# Designing a minibinder against a viral DUF4433 protein

An arginine on a target helix stands out at this site, offering both a positive tip for acids and a long stem for hydrophobic side chains. It belongs to a DUF4433 domain-containing protein from a viral metagenome, and our binder has 65 residues.

Target sequence, possibly one domain of the protein: MRIKLYHFTSRHHIRGCIKEGLKFGHIPVSIDPPKIIPGYQWLTKNKSFEQEWEKYSSLKYRRNYYQITIIIPKKYQKNLYKWLFFCKNTTNPEIINASKTLNMFGDPHKWYIYRGIVSPDWFVKVNINPEYTKSGRGLRIW

Starting binder: MLKEEIFDTKKEAEEWVEENEEEIKEAAKEMGHDNYDLMVIRVYIEEDGEEKMRYTAIAESEEPQ

Structure prediction before any mutation:
């Protein structure tokens, strides 16, 4: 099955993505104390730059500057999971508990995770958020 | 230091990178390292409801952590 998925990222991270792919993603499982499960990359079927998780970000930079369109080859799709299906089938209590909070923000039925590195060879297209290109000439890119 | 600019053609973006390489190298040396990066990326932007292909040129020197 061919499925287009999207990853949104910042000006600070786009070069790493293009060079090495998506490799530093994680599942956040606790805020206090902070805890993550590394090795999972987040993807969405929602192509809109208006992502709910970006609205609540306190980061100084925008994580929705670039949209990367990705098609994962069939032979690697065994590492790709719909997020809600992953939550239903996991026995890890940290993920089960954290998903209750995570699923309140955004559109979780459109979320996917990929276990491993999403190869840059699978990137089809890169788009820039039109909010950052509206003025055209002399536009300063953040 | 991060510098970037969008161009209509790949050649223009590549020329920009070449013109800015020495500045980025010097920025890295002033911060005590030799880590810098230069890249040209094909990107798409929306202008007046139309999707246009452009090229982002990037020159970056890592900041000290």
């Amino acid at each position: 099955m061919r499925i287009k998925l999207y990853h949104f990222t910042s000006r600070h991270h786009i070069r790493g993505c293009i060079k090495e792919g998506l490799k530093f993603g994680h599942i956040p499982v606790s805020i206090d104390p902070p805890k993550i499960i590394p090795g999972y990359q987040w993807l969405t079927k929602n192509k809109s730059f208006e992502q709910e998780w970006e609205k609540y970000s306190s980061l100084k930079y925008r994580r929705n500057y670039y949209q990367i369109t990705i098609i994962i080859p069939k032979k690697y799709q065994k590492n790709l999971y719909k997020w809600l299906f992953f939550c239903k089938n996991t026995t890890n209590p940290e993920i089960i508990n954290a998903s209750k909070t995570l699923n309140m923000f955004g559109d979780p039925h459109k979320w996917y995770i990929y276990r491993g590195i999403v190869s840059p060879d699978w990137f089809v297209k890169v788009n820039i958020n039109p909010e950052y290109t509206k003025s055209g000439r002399g536009l300063r890119i953040w | 230091m991060l510098k970037e600019e969008i161009f209509d053609t790949k050649k223009e973006a590549e020329e920009w990178v070449e013109e800015n390489e020495e500045e980025i190298k010097e920025a890295a040396k002033e911060m005590g390292h030799d880590n810098y990066d230069l890249m040209v990326i094909r990107v798409y932007i929306e202008e007046d409801g139309e999707e246009k292909m452009r090229y982002t040129a990037i020159a970056e020197s890592e900041e000290p952590q």

All the structures and binding effects we discuss are predicted by computation, and none is measured.

That arginine is the target's R15, initially met by binder D37, M39 and E60. Nearby, the binder's second strand pairs with the target strand running from K125 to I128, while its first strand reaches target R11 and Y66. Every mutation is in the binder, and each variant is compared with the working design, the best so far.

## Y44E

Problem: What happens when Y44, in the second strand, becomes glutamate?

Solution: Y44E is predicted to impair binding severely. The tyrosine lies against target K125 while its backbone hydrogen-bonds to target V126 and I128. With glutamate, the binder has no reliable placement. An acid might seem a natural partner for lysine, but the ring's broad surface probably supports the strand pairing better.

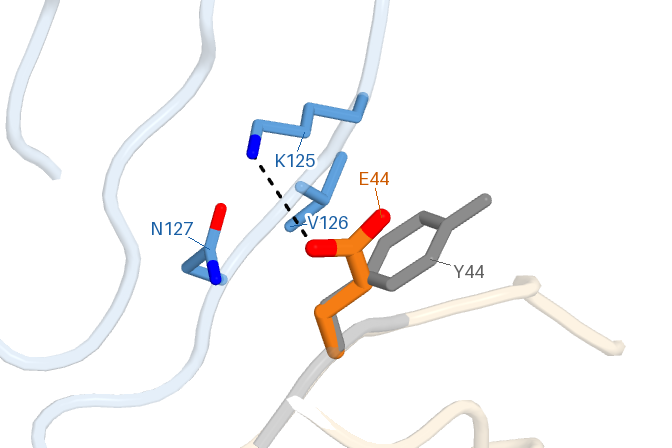
Y44E beside target K125, V126 and N127, with the old side chain gray, the new one orange and target residues blue. These views use one predicted model apiece and draw its polar contacts as dashes; the text goes by what most predictions agree on, which may be fewer bonds.

## E4D

Problem: How does the binder respond if E4, in the first strand, is shortened to aspartate?

Solution: The change is predicted to diminish binding. Aspartate keeps the salt bridge to target R11 and the hydrogen bond to target Y66, but loses glutamate's packing against target R11 and I141. The binder shifts, and despite new contacts elsewhere, its D37 loses the salt bridge to target K19. The shorter acid seems to reach its partners at a cost.

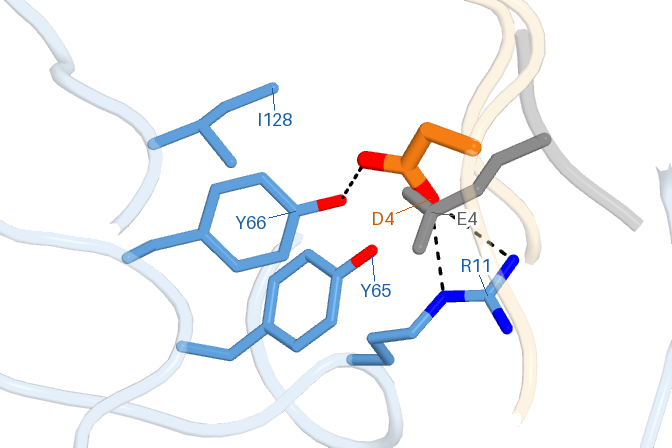
E4D near target R11, Y65 and Y66, with the old binder overlaid on the new pose.

## I58W

Problem: What does tryptophan do in place of I58, in the third strand?

Solution: I58W is predicted to impair binding. Isoleucine only grazes target I14, whereas tryptophan presses against target I14, R15 and Y66. Binder I45 also gains target P130, but binder D37 stops packing against target R15, and V43 loses target I128. The bulky ring may unsettle better contacts than it makes.

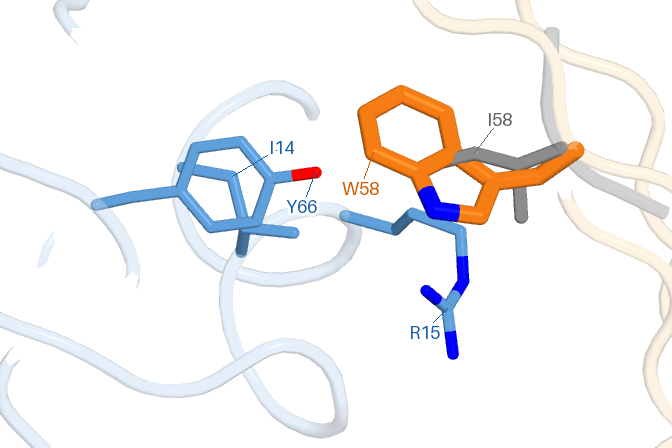
I58W with target I14, R15 and Y66.

## Y44P

Problem: What follows from placing proline at position 44?

Solution: Predicted binding is greatly diminished, and no dependable complex emerges. As with glutamate, the ring that rests on target K125 is gone. Proline also lacks a backbone NH, which likely disrupts the pairing with target V126 and I128.

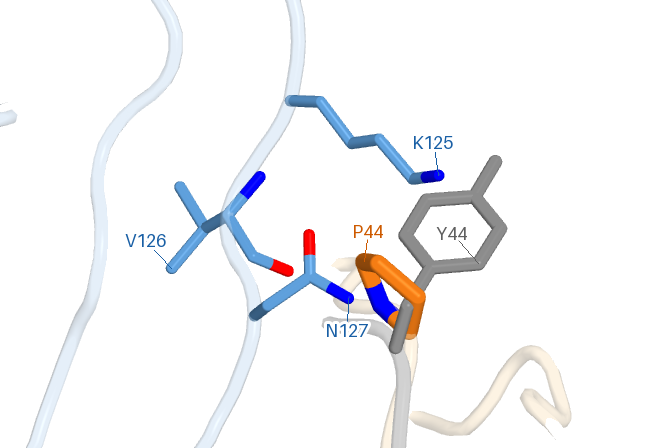
Y44P near target K125, V126 and N127, overlaid on the earlier design's pose.

## E4G and I41Q

Problem: How does the design fare with glycine at position 4 and glutamine at position 41, in the second strand?

Solution: Together they are predicted to impair binding sharply, leaving the binder's position uncertain. Glycine removes the acid that engages target R11 and Y66, while glutamine puts a polar group where isoleucine meets the hydrophobic target I18. Either could be costly, and this variant cannot separate them.

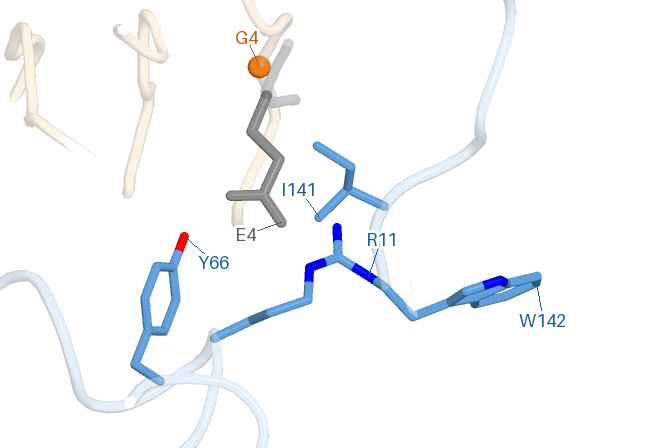
E4G near target R11, Y66 and I141, overlaid on the earlier design's pose.

## E4K and I45V

Problem: What if E4 becomes lysine while I45, in the second strand, becomes valine?

Solution: This pair is predicted to diminish binding drastically, with no trustworthy arrangement of the chains. Lysine brings a positive charge toward target R11, and valine trims the side chain touching target I128. Repulsion is a plausible cause, though neither mutation is isolated here.

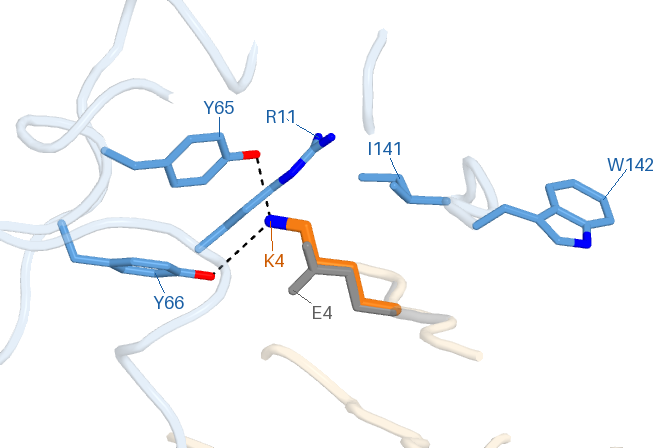
E4K with target R11, Y66 and I141.

## E4R

Problem: What does arginine alone do at position 4?

Solution: E4R is predicted to impair binding heavily, and the binder again finds no convincing position. Arginine cannot replace glutamate's salt bridge to target R11. Among the variants at this position, only the acid preserves a credible complex, suggesting that negative charge matters here.

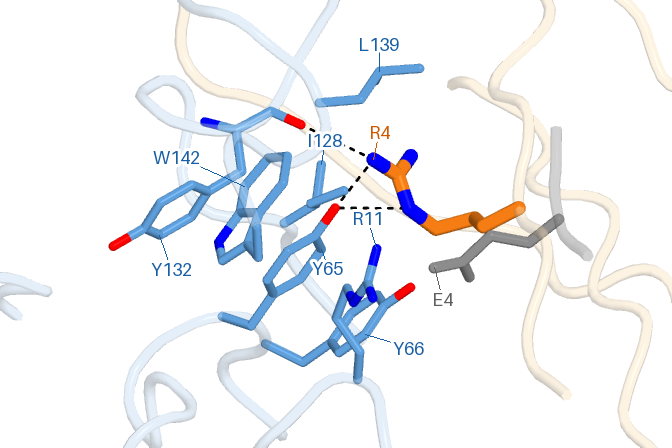
E4R among target residues including R11, Y65 and Y66.

## Y44L and I58Y

Problem: What comes of leucine at position 44 combined with tyrosine at position 58?

Solution: The combination is predicted to diminish binding greatly, and no reliable complex remains to inspect. Leucine is hydrophobic but lacks the flat ring that covers target K125, while the new tyrosine adds bulk near target I14. Every variant lacking Y44 fares badly, although here I58Y may share responsibility.

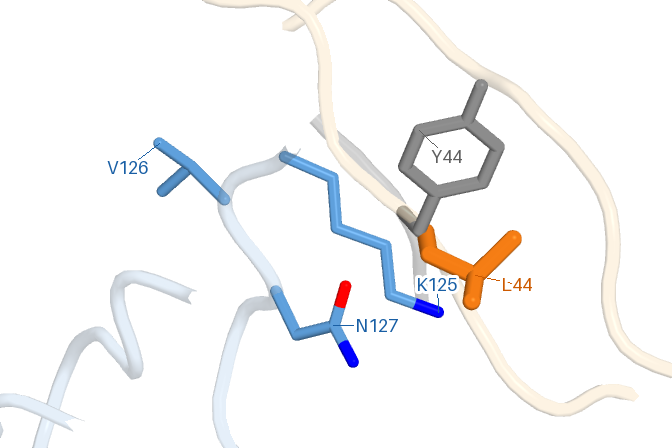
Y44L beside target K125, V126 and N127.

## E5S and I58Y

Problem: And if I58Y is instead paired with serine in place of E5, in the first strand?

Solution: Binding is predicted to be impaired, though less severely. E5 has no stable target partner, and serine merely brushes target G138 and L139. Y58 nestles against target I14, R15 and Y66, hydrogen-bonding to the last. Despite further gains, binder I6 and V43 lose target I128, and D37 stops packing against target R15.

This resembles the tryptophan variant, hinting at crowding, although E5S is not ruled out. The surviving complex also points toward Y44L as the larger problem in the previous pair.

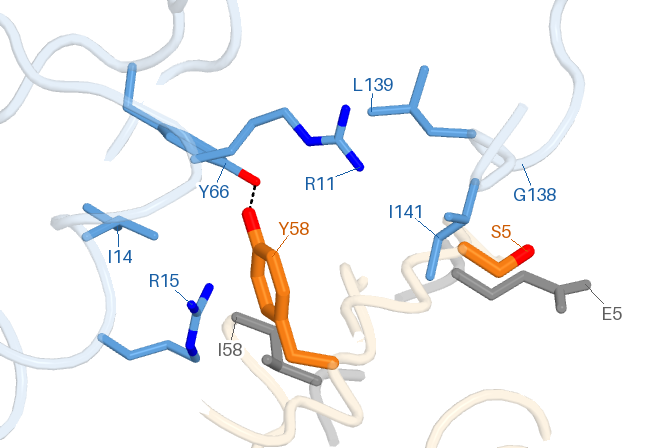
I58Y and E5S with target residues including I14, R15, Y66 and L139.

## E4D and R42E

Problem: What happens when E4D is joined by glutamate in place of R42, in the second strand?

Solution: These mutations are predicted to diminish binding. Position 42 only skims target V126, before and after. D4 holds target R11 and Y66 and adds packing and a backbone hydrogen bond with target Y65. However, the binder shifts again, and alongside other new contacts, D37 loses target K19 and M39 loses target I18. R42E does not rescue the shorter acid, and the starting binder remains the working design.

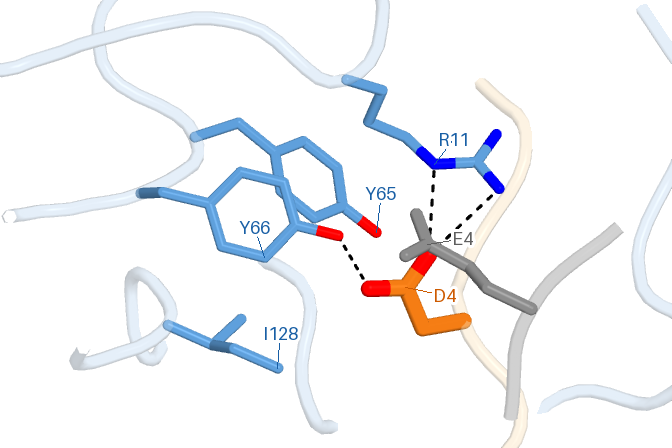
E4D near target R11, Y65 and Y66, with the old binder overlaid on the new pose.

## E62I and P64S

Problem: What is the effect of isoleucine at position 62, in the third strand, with serine at position 64, in the terminal loop?

Solution: The pair is predicted to improve binding and enters the working design. Neither original residue has a lasting target contact, nor does S64. I62 lightly touches target R15, and binder I45 trades target I128 for P130. Isoleucine may suit both the strand and the arginine's stem, but these small changes do not clearly explain the gain, and neither mutation can claim it alone.

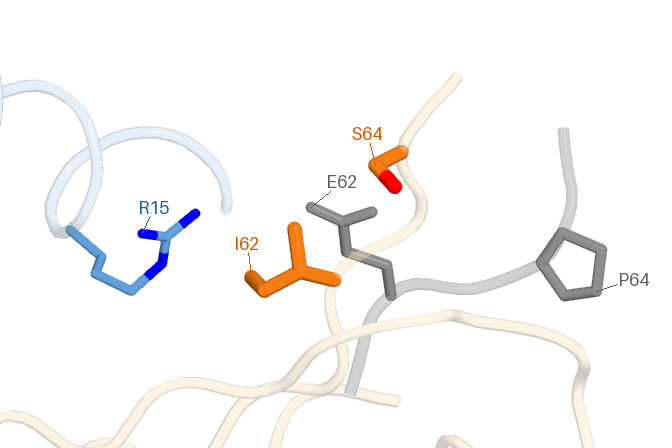
E62I and P64S, shown with target R15.

## L2K and D37N

Problem: How does the working design take lysine at position 2, in the first strand, and asparagine at position 37, in the second?

Solution: This variant is predicted to impair binding profoundly, and its placement becomes unreliable. L2 rests against target R11 and H12, where lysine could be repelled. D37 forms salt bridges to target R15 and K19, which neutral asparagine cannot. Both mutations plausibly suit this basic surface poorly, but their shares are unknown.

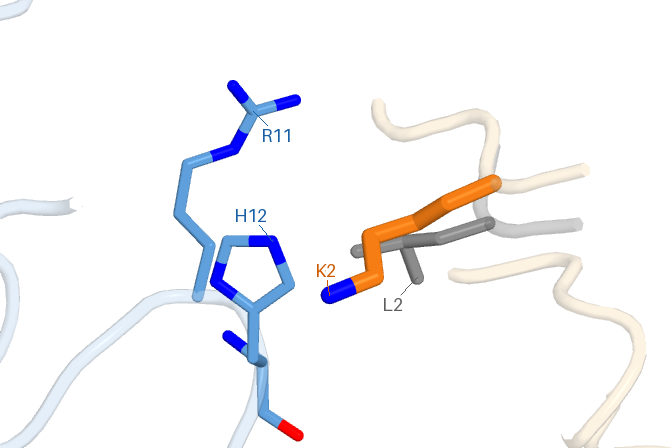
L2K near target R11 and H12, overlaid on the earlier design's pose.

## E4K

Problem: What does E4K do by itself in the current working design?

Solution: It is predicted to diminish binding steeply. Glutamate still engages target R11 and Y66 in the working design, whereas lysine yields no credible complex. This mutation needs no help from I45V to do harm, which strengthens the case for an acid facing R11.

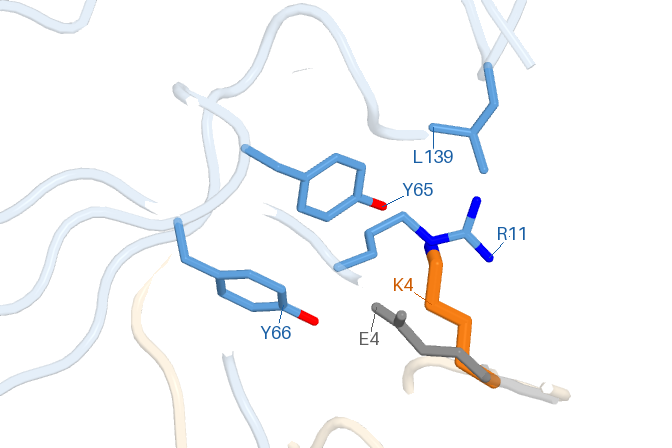
E4K near target R11, Y65 and Y66, overlaid on the earlier design's pose.

## I6L and E60L

Problem: What if leucine replaces both I6, in the first strand, and E60, in the third?

Solution: The two leucines are predicted to impair binding. I6 sits snugly on target I128, while L6 only brushes target I128 and R140. E60's salt bridge to target R15 gives way to faint contact with target H12 and R15. Elsewhere, binder I41 gains target I14, and I45 returns from target P130 to I128. Looser packing at 6 or lost polarity at 60 could be responsible.

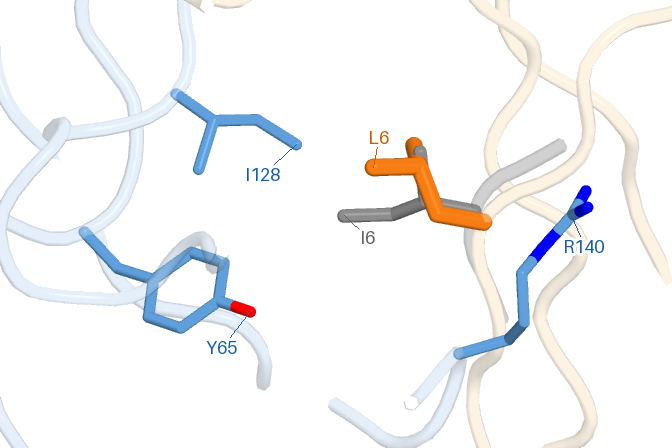
I6L with target Y65, I128 and R140.

## D8K

Problem: What results from reversing the charge of D8, in a binder loop?

Solution: D8K is predicted to boost binding, so it joins E62I and P64S in the working design. Neither aspartate nor lysine makes sustained contact with the target here, and binder I45 simply moves from target P130 to I128. The contacts do not explain the gain; an indirect effect on this acid-rich binder is possible.

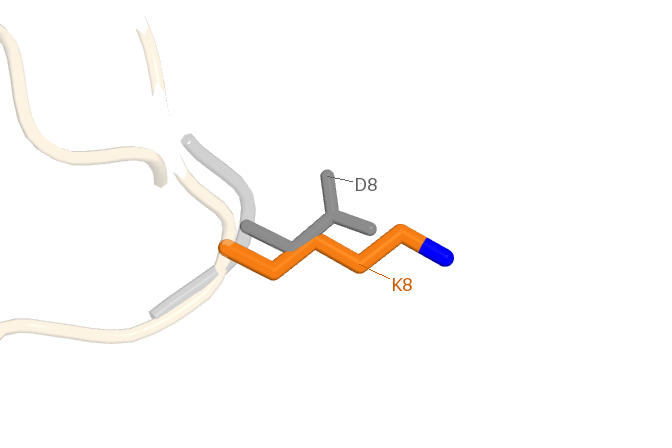
D8K, with no target residue close enough to be drawn.

## E60Q

Problem: What happens when E60 becomes glutamine, similar in size but neutral?

Solution: E60Q is predicted to improve binding and is carried forward. Glutamate's packing and salt bridge with target R15 are replaced by a hydrogen bond to the backbone of target H12. Glutamine's amide can donate such a bond, unlike a carboxylate or leucine. Position 60 therefore seems to benefit from a polar group without needing a charge.

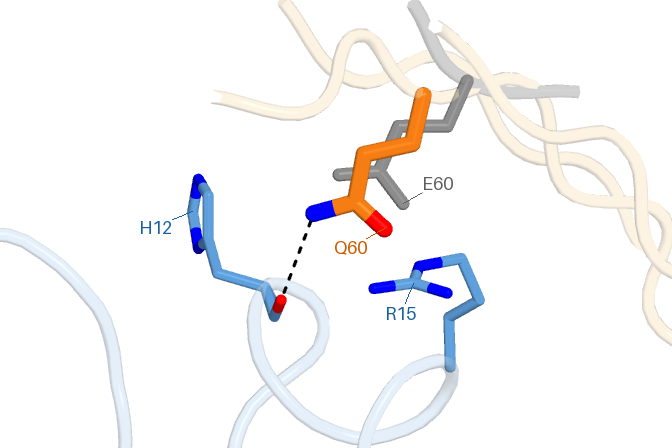
E60Q with target H12 and R15.

## What this target wants from a binder

The best design carries D8K, E60Q, E62I and P64S. It is predicted to improve binding greatly over the start, with a confidently modelled interface.

Final binder: MLKEEIFKTKKEAEEWVEENEEEIKEAAKEMGHDNYDLMVIRVYIEEDGEEKMRYTAIAQSIESQ

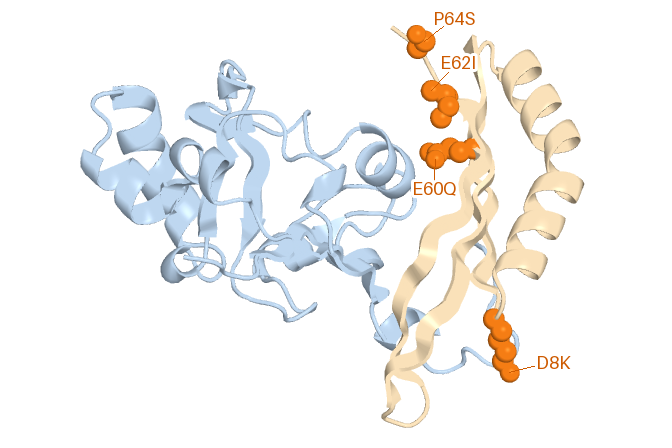
The final complex, with the target pale blue, the binder pale orange and side chains that differ from the start as orange spheres.

The predictions favor glutamate at binder position 4, facing target R11 and Y66, and tyrosine at 44, resting on target K125 as its backbone pairs with target V126 and I128. Binder E51 accompanies this pairing by engaging target K125 and N127, though it is never varied.

Around the target's helix, the favored design has D37 bridging to R15 and K19, Q60 bonding to the backbone of H12, and I62 against R15. Hydrophobic side chains supply much of the rest: binder L2 meets target R11 and H12, M39 and I41 cover target I18, and I6, V43 and I45 gather around target I128. Evidence for these preferences, Q60 aside, comes from paired mutations or modelled contacts alone.

The predictions argue against a positive or shortened side chain at 4, replacing the tyrosine at 44, and large aromatics at 58, whose extra contacts come with losses elsewhere.